# Editing a minibinder against an inovirus-type Gp2 protein

A loop tryptophan, close to a cysteine in sequence, was the most distinctive residue of the site on this inovirus-type Gp2 protein from Enterobacteriaceae.

Target sequence: MSYTPDPYLLALFSAHAEDLQQSYSRLKPFRMDFFFKANSELYWQRRDDWSCYEMHRLAEYAMQALDGLVGYTWVQEFTPRHGIHFHAVFYLNAQRIRMPNQFVYALTDWWQYFTRGQGWDHDCSTRQSYHVFDGQRVVQYDAPEQLKQLKRVLGYLAKTEQKDYRCYSFGLSDIPQPDGRGRPRKRH

Starting binder: VPDPYGIKEVTPEERKTLNELKRALAEALADGTDHARIRAAAQALHAFLKEITGGFRMNVDMSDD

Backbone model:
């Protein structure tokens, strides 16, 4: 490992994934990164204000619009080269969905929409993505080794590098309630 | 005008609660033997962060005592 996970963020992200697993016996995680185009208006605005507006809009809209998407985690980071950017994990209901492809295409399109053409993204779901292929395998509720591989991906999101050390900047999707009290419903 | 999607400035009261929740999680992690305790402490911290930020994010000094 070339990075050090923040233990608080990793605990938050791990507890969230485990809570999703309480409602879904099989999860299919997949990774995407979201950026602003260098020298665009948003690139400079977000360097100044650190707003997560577009990432929040994308993630919440995706939860409402994509049947089979059951959760997400994202973190905000900064580098001089890429400026403000986001690392995300999306979770699919693996009882229904085998491949993330159509979800990736939709998320790419919606990132363009919410950034008004000023964004770009990277699909990390392939083996040639820079960190992630074992952590994107299906995670079954009774398979601790599969969860351990997912937690390696979550550890990358939780890394201390490229974050404001004084600021937690992340999003976690709502957790479904088993007894139906305020439980989010998937349309279709 | 505050930006709900930007950095949140926590109140002294919110800071006190945040520090208590962070400490509880840190103690559970240092013990390390009770996964349910770690998970519950993480859930409590998450719920509080969500309450005070409206579900987005916050600027939190992670080195507080």
């Amino acid at each position: 490992m070339s990075y050090t996970p923040d233990p608080y963020l990793l605990a938050l992200f791990s507890a969230h994934a485990e809570d999703l697993q309480q409602s879904y016996s099989r999860l299919k995680p997949f990774r995407m990164d979201f950026f602003f185009k260098a020298n665009s208006e948003l690139y400079w605005q977000r360097r100044d204000d650190w707003s997560c507006y577009e990432m929040h809009r994308l993630a919440e809209y995706a939860m409402q619009a994509l049947d089979g998407l059951v959760g997400y985690t994202w973190v905000q980071e900064f580098t001089p080269r890429h400026g403000i950017h986001f690392h995300a994990v999306f979770y699919l209901n693996a009882q229904r969905i085998r491949m993330p492809n159509q979800f990736v295409y939709a998320l790419t399109d919606w990132w363009q929409y919410f950034t008004r053409g000023q964004g770009w993204d990277h699909d990390c779901s392939t083996r040639q993505s820079y960190h992630v292929f074992d952590g994107q395998r299906v995670v079954q509720y009774d398979a601790p080794e599969q969860l351990k591989q997912l937690k390696r991906v979550l550890g990358y999101l939780a890394k201390t590098e490229q974050k404001d050390y004084r600021c937690y900047s992340f999003g976690l999707s709502d957790i479904p309630q088993p007894d139906g009290r305020g439980r989010p419903r998937k349309r279709h | 005008v505050p930006d709900p999607y930007g950095i949140k400035e926590v109140t002294p009261e919110e800071r006190k609660t945040l520090n208590e929740l962070k400490r509880a999680l840190a103690e559970a992690l240092a013990d390390g033997t009770d996964h349910a305790r770690i998970r519950a402490a993480a859930q409590a911290l998450h719920a509080f962060l969500k309450e005070i930020t409206g579900g987005f994010r916050m600027n939190v000094d992670m080195s507080d005592d």

Besides that tryptophan, W50, the site included the target's helical stretch from P7 to Q22 and its strand from C167 to L172. The 65-residue binder brought two helices, a strand and loops. All structures and binding changes here are a computational model's predictions, not observations. Each design was built on, and compared with, the best so far, called the incumbent.

## D3E

The binder's loop residue D3 lay near a like charge, the target's D49. With glutamate there, computed binding was essentially unchanged, and the starting design stayed the incumbent. E3 had no consistent partner, so moving the charge outward apparently mattered little.

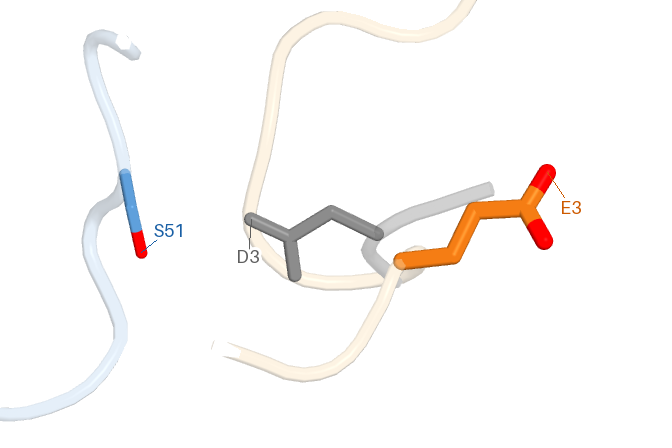
D3E beside the target's S51, with the old side chain gray, the new one orange and target residues blue. In every panel, a dashed line is a polar contact in that particular model; a bond that most other predictions lack is treated as absent in the text.

## I7S

I7, in the same loop, rested against the target's W50. The serine design was predicted to bind worse and was dropped. S7 only grazed the target's C167, although binder Q43 now leaned on target D19. A small polar group was probably a poor substitute for hydrocarbon against an indole ring.

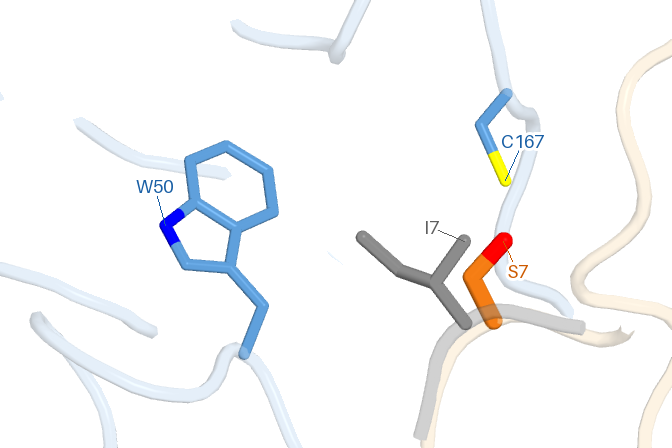
I7S with the target's W50 and C167.

## A26I, K50R and M58I

A26 in the first helix touched the target's Y8, K50 in the second formed a salt bridge with its D174, and M58 in the strand brushed its Y168. Together, the edits were predicted to destabilize the complex, and none was kept. I26 and R50 retained the old contacts, while I58 lay against the target's F170 and hydrogen-bonded to it backbone to backbone. These contacts did not explain the loss.

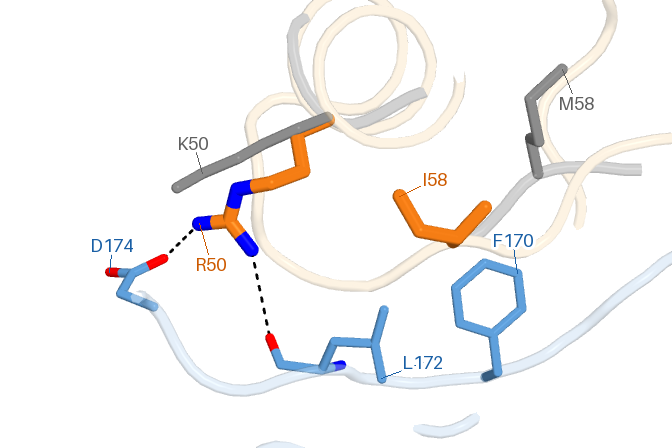
M58I and K50R near the target's F170, L172 and D174, with the old binder laid onto the new pose.

## R57E

The binder's strand residue R57 lay against the target's C52. Reversing its charge was expected to reduce affinity sharply, and the edit was rejected. No reliable binding arrangement emerged. A shorter, negative side chain may have covered the cysteine poorly and been unwelcome in a site with several acidic residues.

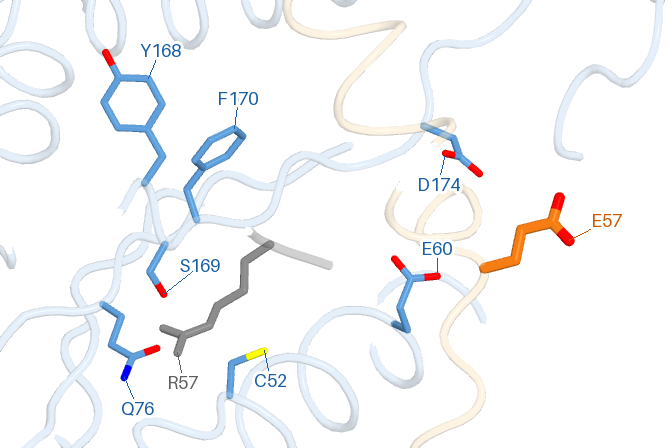
R57E overlaid on the earlier pose, with the target's C52, E60, Q76, Y168, S169, F170 and D174.

## F56Q

F56, in the loop before the binder's strand, contacted the target's H56. With glutamine, predicted binding was stronger, and this design became the incumbent. Q56 nestled against the target's E60 and D174, hydrogen-bonded to D174, and formed a backbone hydrogen bond with its L172. Binder R57 took over the contact with H56. An amide likely suited these acidic neighbors, to which a phenyl ring could offer no hydrogen bond.

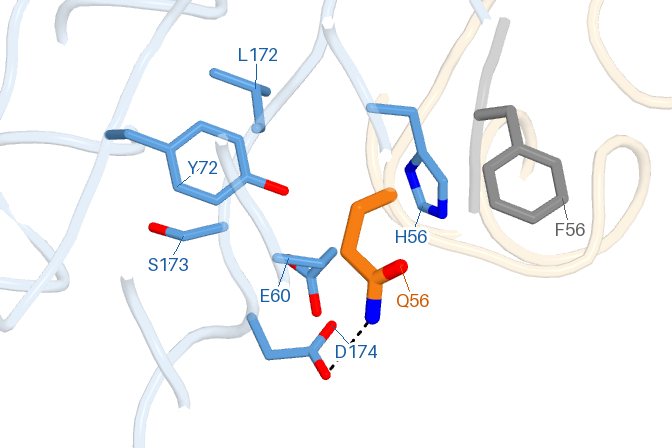
F56Q among the target's H56, E60, Y72, L172, S173 and D174, with the old binder laid onto the new pose.

## A42G, R57L and D61N

A42, in the second helix, sat against the target's A11 and L12. In the strand, R57 now touched the target's C52, H56 and W74, while D61 skimmed its R166 and C167. Computed binding went down steeply, so the incumbent stood. The variant could not be placed with confidence. Glycine may have loosened the helix and leucine may have covered less surface, but the effects could not be separated.

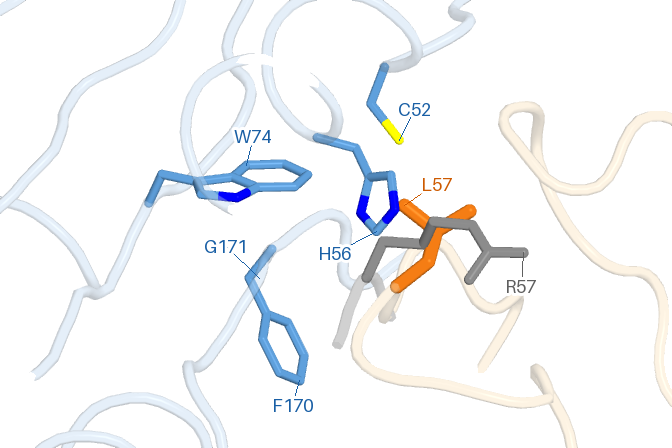
R57L with the target's C52, H56, W74, F170 and G171.

## A42F

This edit put an aromatic ring where the methyl group of A42 met the target's A11 and L12. The design was predicted to bind far worse and was discarded. It had no dependable pose, probably because the closely packed helices left no room for phenylalanine.

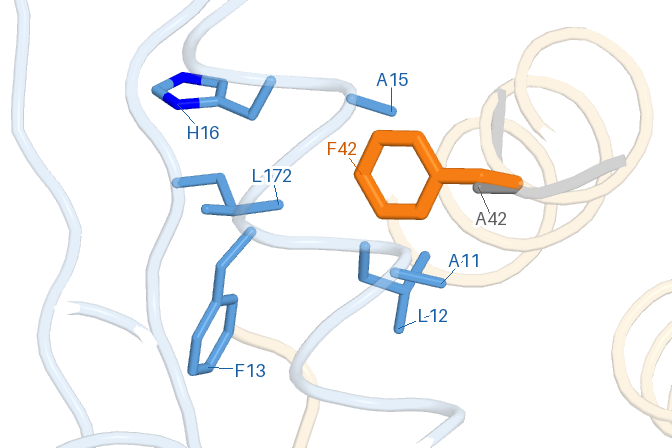
A42F superimposed on the earlier pose, near the target's A11, L12, F13, A15, H16 and L172.

## Y5E

The binder's loop residue Y5 spread across the target's C52, Y53 and H56, with a backbone hydrogen bond to C52. Glutamate was expected to reduce affinity, so tyrosine stayed. E5 touched only the target's S51 and Y53, and the hydrogen bond was gone. The broad ring had probably both covered the patch and held the backbone in place.

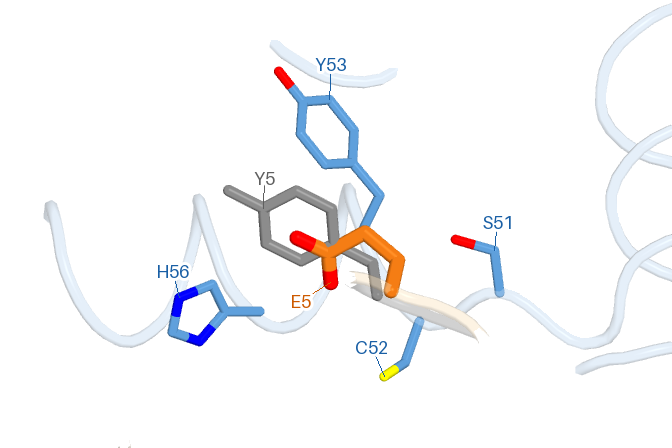
Y5E with the target's S51, C52, Y53 and H56.

## L49R

L49, in the binder's second helix, pressed against the target's F170. With arginine, predicted binding was much weaker, and the edit was not kept. R49 still touched F170 and hydrogen-bonded to its backbone, and binder D3 gained a hydrogen bond to target S51. However, binder Q56 lost its contact with the target's E60 and its bonds to L172 and D174. Accommodating a long, charged side chain seemed to displace the neighboring loop.

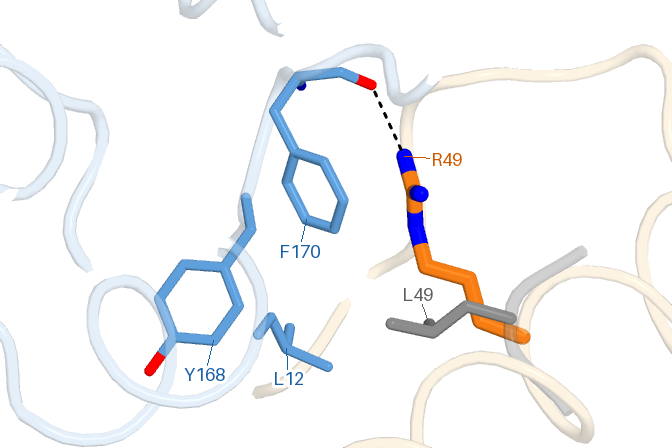
L49R with the target's L12, Y168 and F170.

## A42Y, V60Y and M62L

A42 abutted the target's A11 and L12. The binder's V60 and M62 made backbone hydrogen bonds with the target's Y168 and R166, respectively, and M62 also lay on Y168. The combination was predicted to destabilize the complex severely and was dropped. Its placement was uncertain. Crowding by Y42 would fit the phenylalanine result, although the other edits may have contributed.

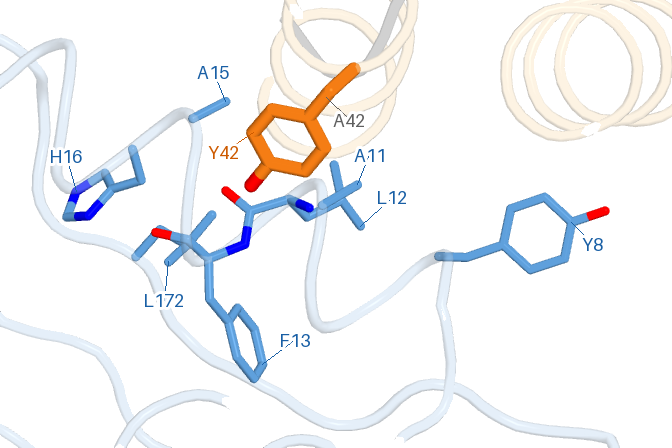
A42Y overlaid on the earlier pose, with the target's Y8, A11, L12, F13, A15, H16 and L172.

## A42I

Here a branched side chain replaced the alanine facing the target's A11 and L12. Computed binding fell a long way, and alanine remained. I42 kept both partners and reached the target's A15, while binder H46 picked up L12. But the binder's L25, L29 and R39 lost packing against the target's A11, P7 and E18, respectively. The added bulk likely wedged the helices apart, trading a local gain for wider losses.

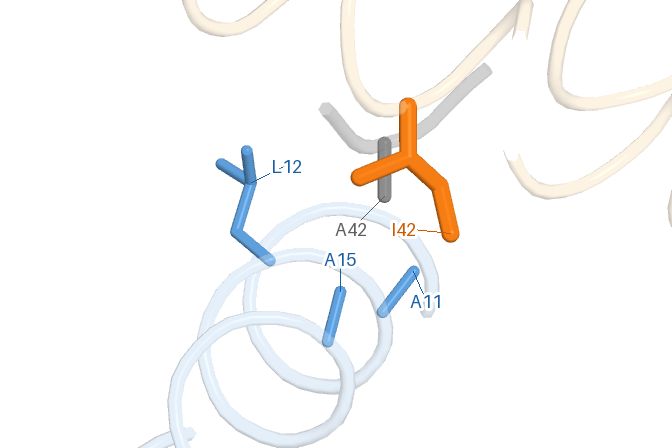
I42 in place of alanine, with the target's A11, L12 and A15.

## G6Y

The binder's loop residue G6 made only glancing contact with the target's D49, W50 and S51. The tyrosine design was predicted to bind worse and was set aside. Y6 did settle against D49 and S51, so contacts alone did not account for the result. Perhaps the loop needed glycine's backbone freedom.

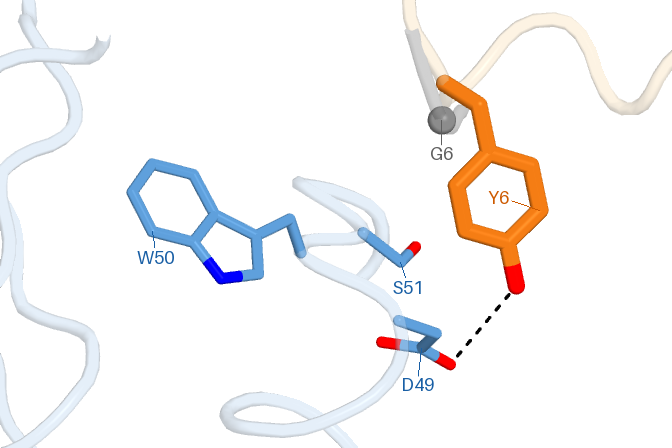
G6Y with the target's D49, W50 and S51.

## Y5R, L25Y and D61F

Y5 covered the target's C52, Y53 and H56 and bonded to the C52 backbone. L25, in the first helix, met the target's Y8 and A11, and D61 lightly touched its R166 and C167. These edits were expected to reduce affinity greatly, and all were rejected. No trustworthy pose resulted. Losing the ring at position 5 or crowding position 25 could have been responsible, but neither was isolated.

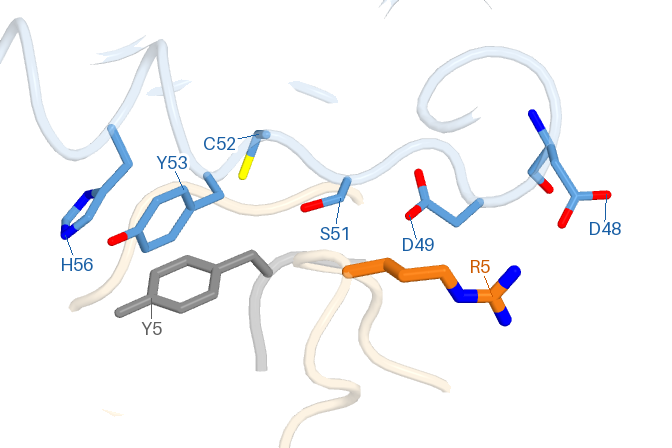
Y5R superimposed on the earlier pose, with the target's D48, D49, S51, C52, Y53 and H56.

## L29S, Q43A and K50Q

In the binder's helices, L29 rested on the target's P7, Q43 hydrogen-bonded to its D19, and K50 paired with its D174. Predicted binding was far weaker, leaving the incumbent in place. The model found no convincing arrangement. Each edit removed the chemistry behind a contact, whether hydrophobic bulk, an amide or a positive charge, but their individual costs remained unknown.

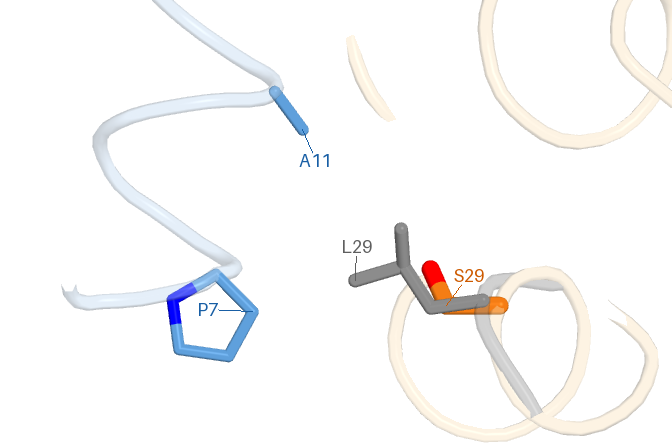
L29S overlaid on the earlier pose, beside the target's P7 and A11.

## M62Q

M62, just past the binder's strand, lay on the target's Y168 and made a backbone hydrogen bond with its R166. Glutamine was predicted to destabilize the complex greatly and was not adopted. The pose could no longer be assigned reliably. Since the two side chains are similar in length, polarity against the tyrosine ring was the likelier problem.

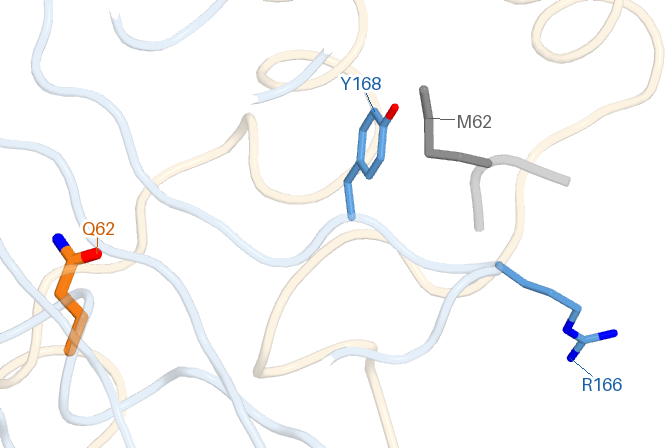
M62Q superimposed on the earlier pose, with the target's R166 and Y168.

## Q56T, R57F and M62V

Q56 engaged the target's E60, L172 and D174, R57 touched its C52, H56 and W74, and M62 held its R166 and Y168. Together, the edits were expected to enhance affinity, and the design became the incumbent.

T56 gave up D174 but hydrogen-bonded to the target's E60 and Y72, keeping the backbone bond to L172. F57 and V62 preserved their predecessors' contacts. Elsewhere, the binder's D3 bonded to the target's S51, L49 reached Y168, and S63 met R166. Phenylalanine plausibly suited the largely aromatic patch, and valine kept position 62 nonpolar, but no edit could be credited alone.

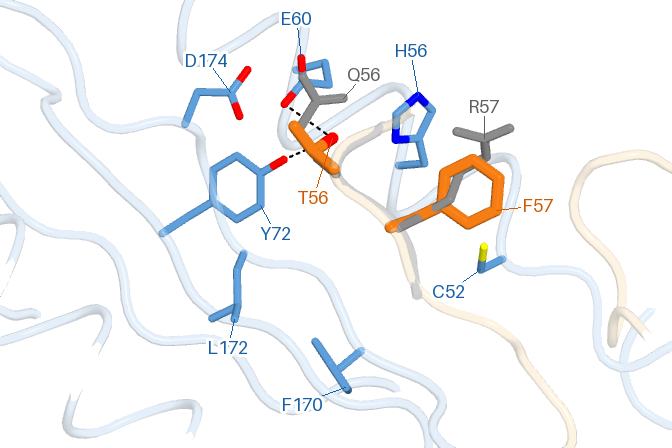
Q56T and R57F with the target's C52, H56, E60, Y72, F170, L172 and D174.

## What the target wanted from a binder

The best design overall differed from the start by F56T, R57F and M62V. It was predicted to bind far better than the starting design, with a confidently modelled interface.

Final binder: VPDPYGIKEVTPEERKTLNELKRALAEALADGTDHARIRAAAQALHAFLKEITGGTFMNVDVSDD

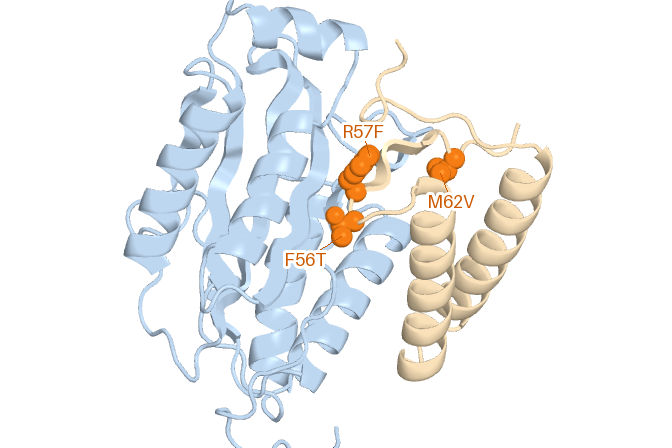
The whole final complex, with the target pale blue, the binder pale orange and side chains differing from the start as orange spheres.

Against the target's helix, the predictions favored a small alanine at binder position 42, accompanied by L25, A26, L29 and L45 along the target's P7, Y8, A11 and L12. The binder's R39 and Q43 served the acidic E18 and D19, and K50 served D174, though these were never changed singly.

Along the target's R166 to L172, the predictions favored backbone pairing through binder residues 56 to 63, with a polar, hydrogen-bonding side chain at 56 and nonpolar ones at 49 and 62. Around the target's W50, C52 and H56, they favored the binder's aromatic Y5, flexible G6 and hydrophobic I7, with arginine or phenylalanine at 57.

They argued against bulk at binder positions 6 and 42, negative charge at 5 and 57, arginine at 49, and polar replacements at 7 and 62.